The starting design was an antibody Fv, with a heavy chain (HC) and a light chain (LC), set against a largely helical surface of a HEAT repeat domain-containing protein from a Clostridiaceae bacterium. Structures were modelled, and whether a mutation strengthened, weakened or preserved binding was decided by computation rather than measurement.

Target sequence: MFAVTVQKVEKWAQKKKINKLISKGLSSDNKEVRIAAISALGKCGDESAMHQLIGLLRDPDADIRCAVVEALGTMANPRSLEFVKQAMNNESDEKVREKAKWAVNQIREKIAKIEKE

Starting design: VH: EVQLQESGPSLVKPSQTLSLTCSVTGDSITNKFWSWIRKFPGNKLEYMGYILNDRWTGYHPSLKSRISITRDTSKNQYYLQLNSVTTEDTATYYCASGFPDVWGAGTTVTVSS VL: DIVLTQSPATLSVTPGDSVSLSCRASQSISINLHWYQQKSHESPRLLIKYAKTLESGIPSRFSGSGSGTDFTLSINSVETEDFGMYFCQQESGASWTFGGGTKLEIK

The predicted pose of the binder on its target:
């Protein structure tokens, strides 16, 4: 298997290859590749992607956690709200906590729109 | 297509530990939500808890002192362990994926002397 | 704990009738309310998520409405296959709970 690159992740995102983003992007040993895959999954809106991102909210690497909360905020799926709130409340890294707060607000705004429909 | 199958004993004595297995086919159990839910006689449903990964489980507050949900990714299985059961734990137990989307067929467990 | 109260407990109808099933929460749960159907000898099936969103593969005669504390599942022109138990479920807060159910039965 050839190494996965950020450029390859970006091509998979353009072609909406969700399974490759998960199976090859998220599992990469390369942090930049993982972050690119996380960002791509946040934009796709797929429920499988949401499950994967929620699973990474407790990743030991603060840069990964930050990318994950940003991706969940971008996706704004209502189901993720309580998990992002938990992550925010338990988060020790100040930058991650601020991004999580932003994500909570994005998800709340989506919920408010659904309520008015 | 995801399929879930519960297995375990149909009869457990009071004060013992109830242990159930959910076998999953058609998907990997890694980094997904996997749940246990039970239905009591009289058709009451209770969401017992879930596992997301080895660092993240969530349990119903009334059960958290005696419930454990674990997994074995090599077998693609996850497990329910309920300690110190009483006759009030008699129910049909379901495993389920997601929040919840796909349910197993259920397994009936009777707690009786 | 958030209590979900479903009413009526039993609803007797003739196929072709249109019906509404109520679920009321003890405190606001926003849109975090889902509806399930359980027929005899079957596992529950998700019908509606987030109060209003129809699950893929569910017939369009099912619809959901409400937010906050008062929620309704509607079935337009009940078919014989629709008889069974209906449960609401909330996923707000630290624990997730189910309502007591409504039995939809043939008159």
């Amino acid at each position: 298997m050839f190494a996965v690159t950020v450029q390859k992740v970006e091509k998979w995102a353009q072609k909406k290859k969700i399974n490759k983003l998960i199976s090859k992007g998220l599992s990469s040993d390369n942090k930049e590749v993982r972050i690119a895959a996380i960002s791509a999954l946040g934009k796709c809106g797929d429920e499988s992607a949401m499950h994967q991102l929620i699973g990474l909210l407790r990743d030991p690497d603060a840069d990964i956690r930050c990318a994950v909360v940003e991706a969940l905020g971008t996706m704004a799926n209502p189901r993720s709200l309580e998990f992002v709130k938990q992550a925010m409340n338990n988060e020790s890294d100040e930058k991650v906590r601020e991004k999580a707060k932003w994500a909570v607000n994005q998800i709340r705004e989506k919920i408010a729109k659904i309520e008015k429909e | 297509e995801v399929q879930l199958q519960e297995s375990g004993p149909s009869l457990v004595k009071p004060s013992q530990t109830l242990s159930l297995t959910c076998s999953v086919t058609g998907d990997s159990i890694t980094n997904k939500f996997w749940s246990w839910i039970r239905k009591f006689p009289g058709n009451k449903l209770e969401y017992m808890g879930y596992i997301l990964n080895d660092r993240w489980t969530g349990y119903h507050p009334s059960l958290k002192s005696r419930i454990s949900i674990t997994r074995d990714t090599s077998k693609n299985q996850y497990y329910l362990q309920l300690n110190s059961v009483t006759t009030e734990d008699t129910a049909t137990y379901y495993c389920a994926s997601g929040f919840p989307d796909v349910w197993g067929a259920g397994t009936t467990v009777t707690v009786s002397s | 704990d958030i209590v979900l109260t479903q009413s009526p407990a039993t609803l007797s109808v003739t196929p072709g009738d249109s019906v509404s099933l109520s679920c009321r929460a003890s405190q606001s749960i926003s849109i975090n309310l889902h509806w399930y159907q359980q027929k005899s000898h079957e596992s529950p099936r998700l019908l509606i998520k987030y109060a209003k969103t129809l699950e893929s593969g569910i017939p369009s005669r099912f619809s959901g409405s409400g937010s906050g504390t008062d929620f309704t599942l509607s079935i337009n022109s009940v078919e014989t296959e629709d008889f069974g138990m209906y449960f609401c479920q909330q996923e707000s807060g630290a624990s997730w709970t189910f309502g007591g159910g409504t039995k939809l039965e043939i008159k």

Numbering is sequential along each chain, and residues without an HC or LC prefix belong to the target. HC Phe33, Tyr50, Leu52 and Trp56, with LC Trp96, covered a patch around Ile54, Leu57 and Phe83. HC Phe99, LC Tyr50 and LC Glu91 gathered around Arg79, while the first two LC loops reached the target's C-terminal end. This design served as the first running best.

The first mutant combined HC N31S, HC G58Y and LC E91S. HC Asn31 had grazed His51 and Gln52, HC Gly58 had no lasting contact, and LC Glu91 formed a salt bridge with Arg79. The predicted verdict was destabilizing for binding. The mutant could not be placed reliably on the target, leaving the cause unresolved.

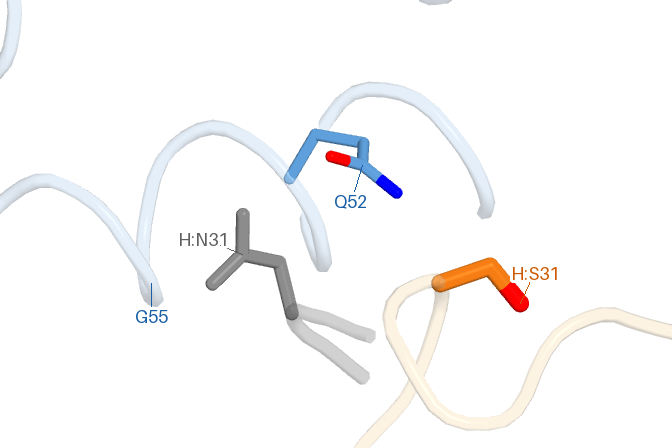
HC N31S laid onto the earlier pose near Gln52 and Gly55, with the old side chain gray, the new one orange and target residues blue. The close-ups each come from a single predicted structure, whose polar contacts are dashed; the discussion ignores those that don't recur across predictions.

HC G98T and LC Y50H altered a CDR-H3 glycine at the edge of Arg79 and a CDR-L2 tyrosine that lay against Pro78 and Arg79, hydrogen bonding to the latter's backbone. Through these mutations, predicted affinity fell sharply. No dependable pose emerged, although threonine may have crowded the loop, or the smaller, polar histidine may have covered Pro78 poorly.

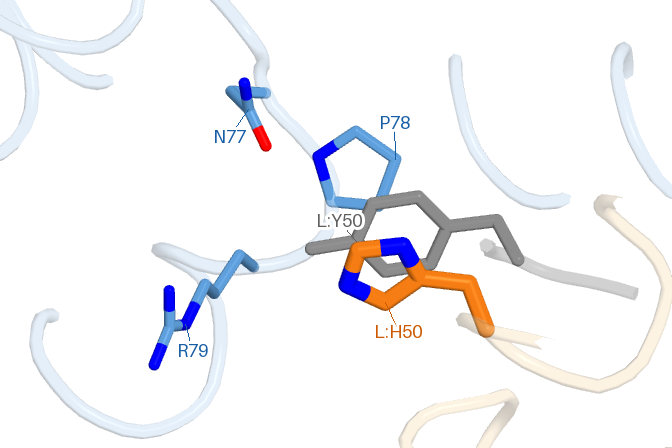
LC Y50H beside Asn77, Pro78 and Arg79.

Next came HC F33R, HC L52V and LC S30V. HC Phe33 had contacted His51, Ile54 and Phe83, HC Leu52 rested on Ile54 and Gly55, and LC Ser30 hydrogen bonded to Glu115. Binding was expected to decrease greatly relative to the running best. The pose was uncertain, but a charge and a shorter side chain plausibly suited the hydrophobic patch badly.

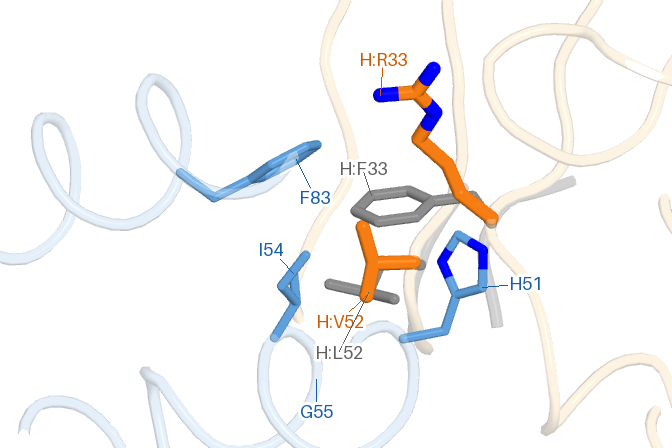
HC F33R and L52V near His51, Ile54, Gly55 and Phe83.

HC Y50F, LC I31A and LC K52Y replaced, respectively, a contact with Phe83, packing against Pro78, Ile114 and Glu115, and a hydrogen bond to the Glu117 backbone. They made for a much worse binder in the prediction. With no trustworthy placement, one could only suspect that losing nonpolar bulk and a hydrogen bond donor loosened the hold on the C-terminal end.

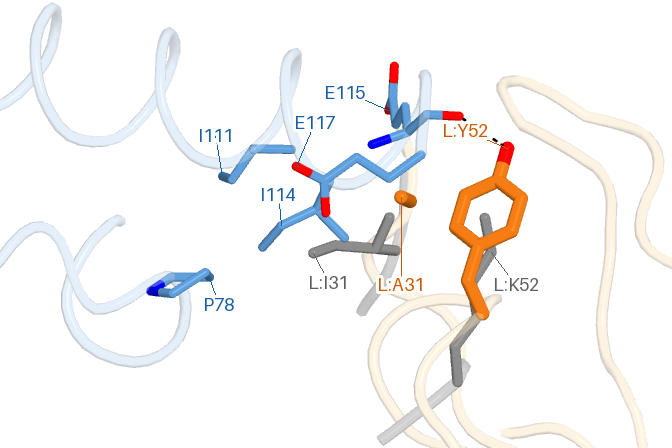
LC I31A and K52Y near Pro78, Ile114, Glu115 and Glu117.

HC F33Y was tried with LC G93S and W96T. HC Phe33 and LC Trp96 both met Phe83, whereas LC Gly93 had no persistent partner. The combination was computed to be destabilizing. Its pose was again unresolved, though small, polar threonine would probably cover Phe83 less well than tryptophan.

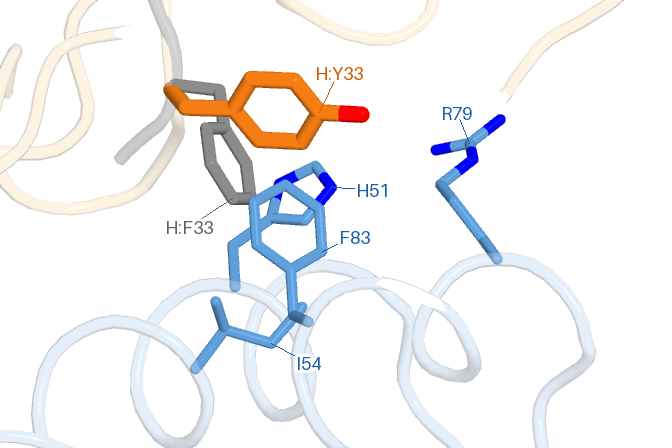
HC F33Y among His51, Ile54, Arg79 and Phe83.

LC N32L and A94F changed positions in CDR-L1 and CDR-L3 that made no consistent contact. With them, predicted affinity rose greatly, and the mutant became the running best. LC Phe94 settled against Glu82 and Phe83, and LC Leu32 brushed Pro78. LC Lys52 gained a hydrogen bond to the Ile114 backbone and LC Ser67 reached Glu115, while the HC lost hydrogen bonds at Gly55, Arg58 and Arg79. Added nonpolar contact probably outweighed those losses, though neither mutation could be credited alone.

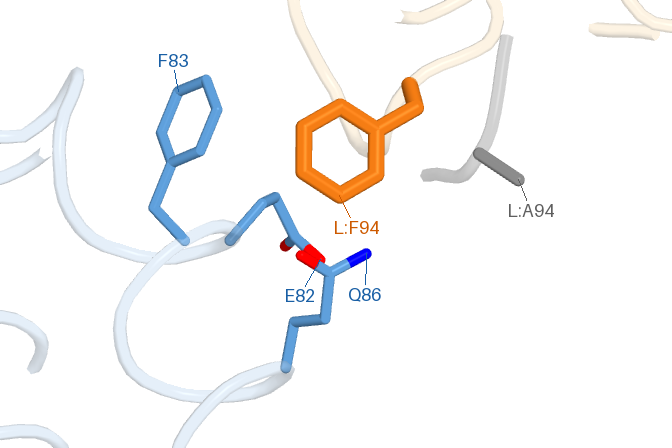
LC A94F beside Glu82, Phe83 and Gln86.

On this background, HC F33I, LC L32F and LC E91P replaced the ring contacting His51, Ile54 and Phe83, the leucine near Pro78, and the salt bridge partner of Arg79. Binding was expected to drop far below the running best. LC Phe32 reached Pro78 and Ile111, but HC Ile33 retained only Phe83 and LC Pro91 made no stable contact. Reduced coverage of the patch, or proline constraining CDR-L3, may have been responsible.

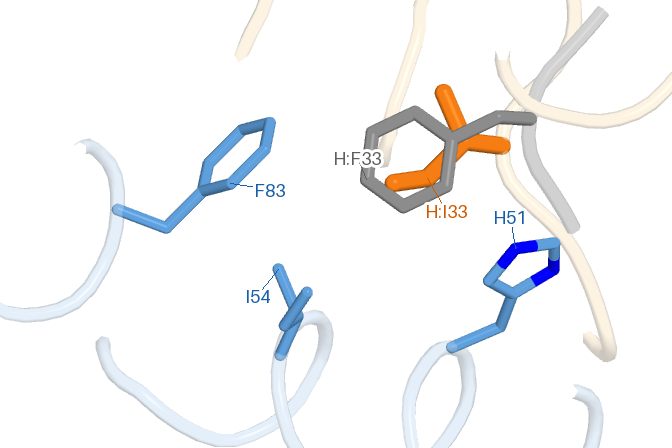
HC F33I near His51, Ile54 and Phe83.

HC F33P, L52N and F99Y together altered the residues covering His51, Ile54, Gly55, Arg79 and Phe83. The modelled result was a far worse binder. HC Pro33 kept only His51, HC Asn52 scarcely reached Ile54, and HC Tyr99 contacted His51 and Arg79 but left Phe83. LC Tyr50 also lost a hydrogen bond to Asn77. Uncovering Ile54 and Phe83 was the likely cost.

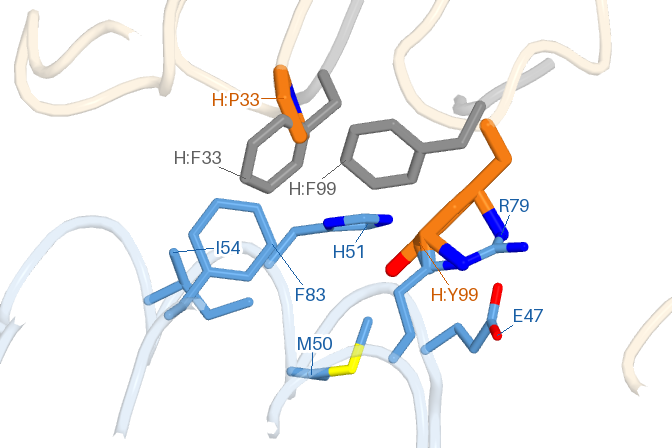
HC F99Y and F33P near His51, Ile54, Arg79 and Phe83.

LC Y50L and F94Y followed. LC Tyr50 had hydrogen bonded to Asn77 and lain against Pro78 and Arg79, and LC Phe94 against Glu82 and Phe83. The predicted verdict was roughly neutral, so the running best stood. LC Leu50 preserved the packing without the hydrogen bond, and LC Tyr94 shifted to Gln86. Nonpolar bulk at LC position 50 appeared to matter more than the hydroxyl.

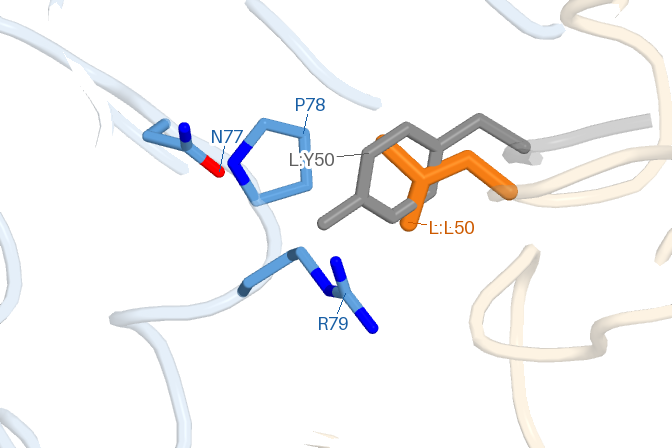
LC Y50L beside Asn77, Pro78 and Arg79.

HC K32L and LC Y50W replaced a lysine skimming Ser48 and His51 and the same tyrosine. Predicted affinity held about steady, and neither was retained. HC Leu32 leaned on His51, while LC Trp50 covered Pro78 and Arg79, again suggesting that the Asn77 hydrogen bond was dispensable.

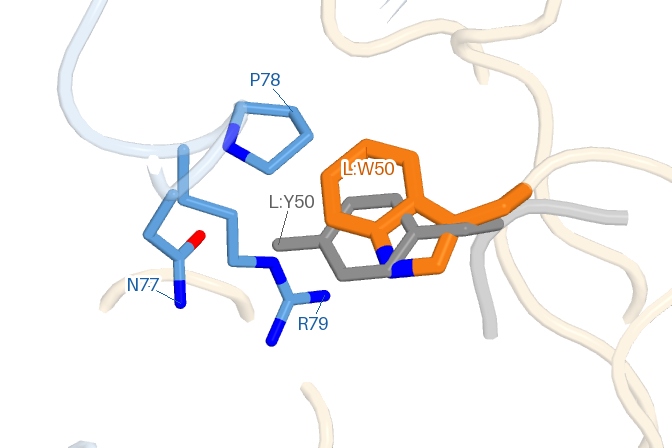
LC Y50W beside Asn77, Pro78 and Arg79.

HC N31R came with LC S92A and G93S. HC Asn31 had only grazed His51 and Gln52, LC Ser92 had no regular contact, and LC Gly93 lay just within reach of Glu82. Binding was expected to increase, and all three mutations entered the running best. HC Arg31 hydrogen bonded to Asn19 and lay along Ile22, its length extending the interface to another helix. Both new LC residues touched Glu82 lightly, while LC Trp96 and the LC Phe94 backbone gained hydrogen bonds to it. Either region could explain the gain, which came although LC Phe94 lost its packing and HC Phe33 left Ile54.

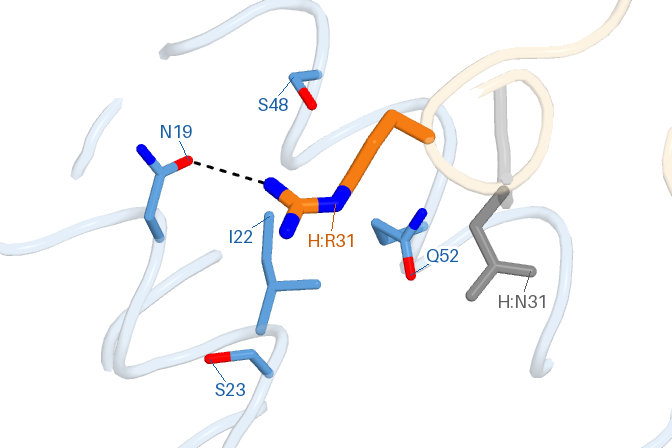
HC N31R near Asn19, Ile22 and Gln52, with the old binder laid onto the new pose.

HC F99L and LC E91R changed the ring contacting Arg79 and Phe83 and the glutamate paired with Arg79. They were predicted to make a worse binder. HC Leu99 kept only Phe83, and LC Arg91 put a positive charge next to Arg79. Repulsion and reduced packing around that arginine probably combined.

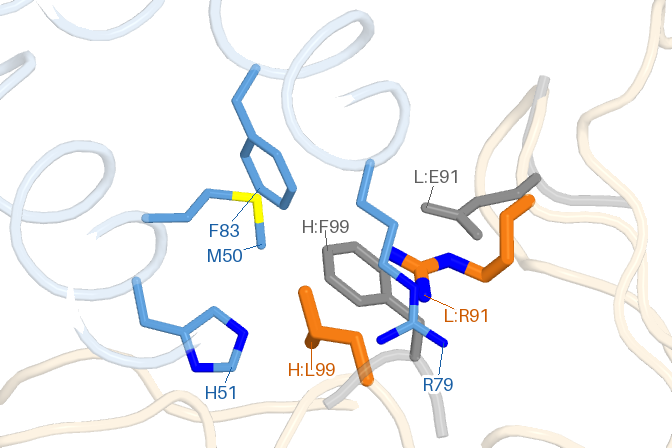
HC F99L and LC E91R near Met50, His51, Arg79 and Phe83.

HC F33M, HC Y50E and LC E91S replaced side chains contacting His51, Phe83 and Arg79, respectively. The computed verdict was approximately neutral, leaving the running best unchanged. HC Met33 kept a backbone hydrogen bond to His51 and reached Phe83, which HC Glu50 only grazed, while LC Ser91 brushed Glu82. HC Phe99 gained contact with His51 and LC Phe94 with Glu82, perhaps offsetting the loss of the salt bridge and of the hydrogen bond from LC Trp96. The bridge thus seemed inessential on this background.

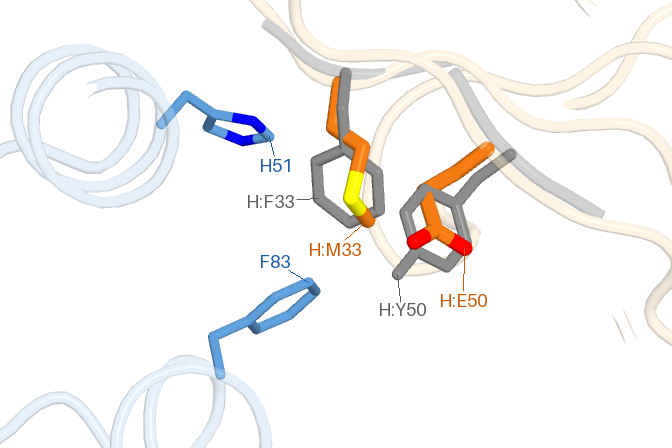
HC F33M and Y50E near His51 and Phe83.

LC I31L and S93H altered an isoleucine seated against Ile111, Ile114 and Glu115 and a serine near Glu82. Predicted affinity fell steeply. LC Leu31 retained only Ile114, LC His93 found no lasting partner, and LC Lys52 and Ser67 lost their hydrogen bonds to Glu115. Isoleucine's branching may have fitted this helix particularly well, although the histidine could have contributed.

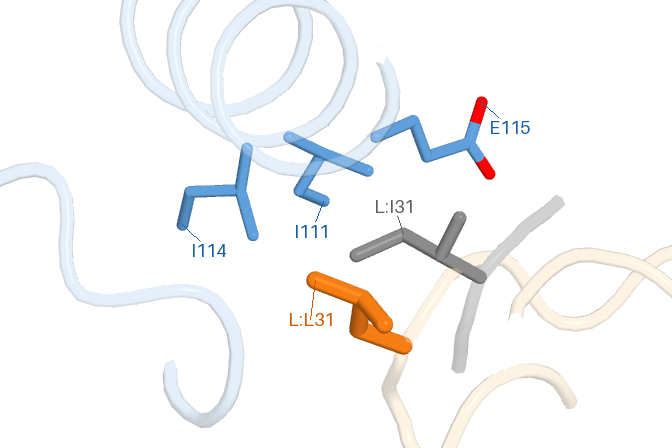
LC I31L beside Ile111, Ile114 and Glu115.

HC K32R and LC S30L changed a lysine now resting on His51 and a serine in faint contact with Ile111 and Glu115. Binding was expected to increase, and this mutant became the running best. HC Arg32 kept the His51 contact, LC Leu30 packed against Ile111, and LC Leu32 settled onto Pro78. Fuller hydrophobic contact from CDR-L1 was a plausible explanation, though the arginine was not tested separately.

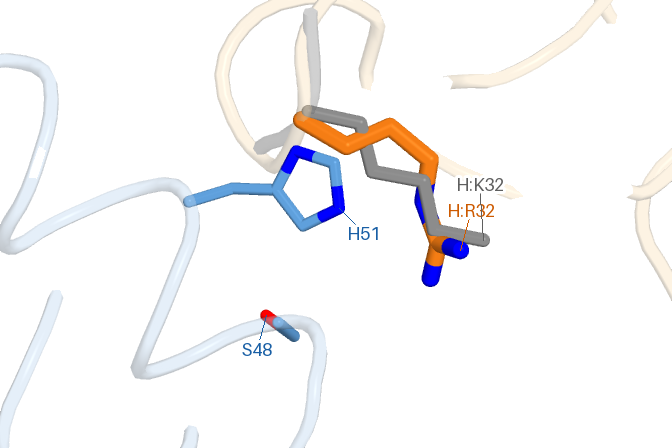
HC K32R near Ser48 and His51.

LC T53K and W96F replaced a threonine without steady contact and the tryptophan that hydrogen bonded to Glu82 and lay against Phe83. They left the binder essentially unchanged in the prediction and were not kept. LC Lys53 likewise found no partner, while LC Phe96 contacted Glu82 and Phe83, and HC Leu52 reached Phe83. Aromatic packing apparently sufficed despite the lost hydrogen bond and minor rearrangements elsewhere.

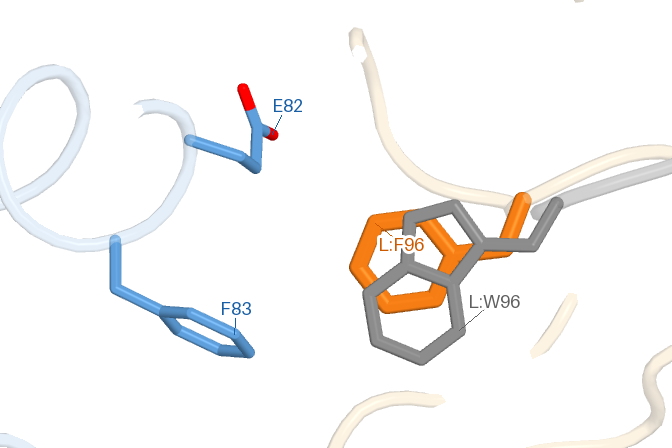
LC W96F beside Glu82 and Phe83.

The best design overall carried HC N31R and K32R with LC S30L, N32L, S92A, G93S and A94F. It was predicted to bind far better than the start, with a confidently modelled interface.

Final design: VH: EVQLQESGPSLVKPSQTLSLTCSVTGDSITRRFWSWIRKFPGNKLEYMGYILNDRWTGYHPSLKSRISITRDTSKNQYYLQLNSVTTEDTATYYCASGFPDVWGAGTTVTVSS VL: DIVLTQSPATLSVTPGDSVSLSCRASQSILILLHWYQQKSHESPRLLIKYAKTLESGIPSRFSGSGSGTDFTLSINSVETEDFGMYFCQQEASFSWTFGGGTKLEIK

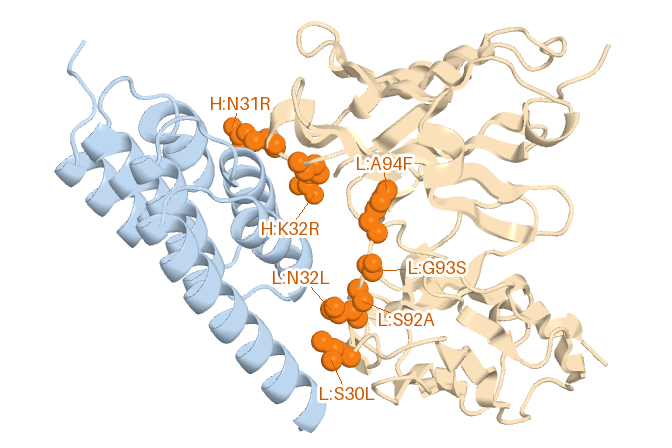
The final complex, with the target pale blue, the binder pale orange and side chains differing from the start as orange spheres.

The predictions favored a binder that covered His51, Ile54, Leu57 and Phe83 with large nonpolar side chains: HC Phe33, Leu52, Trp56 and Phe99, and an aromatic residue at LC 96. Pro78 and Arg79 accepted tyrosine, leucine or tryptophan at LC 50, and Arg79 paired with HC Asp101 and LC Glu91, although serine was tolerated at the latter. Pro78 and the C-terminal helix suited aliphatic residues at LC 30 to 32, notably isoleucine at 31, with LC Lys52 bonding to the target's backbone. At the margins, the preferred designs had arginine at HC 31 reaching Asn19 and Ile22, and phenylalanine or tyrosine at LC 94 near Glu82. Since mutations came in groups, the warnings are inferences, but the predictions disfavored uncovering the hydrophobic patch, adding positive charge beside Arg79, placing proline at HC 33 or LC 91, and reshaping LC Ile31.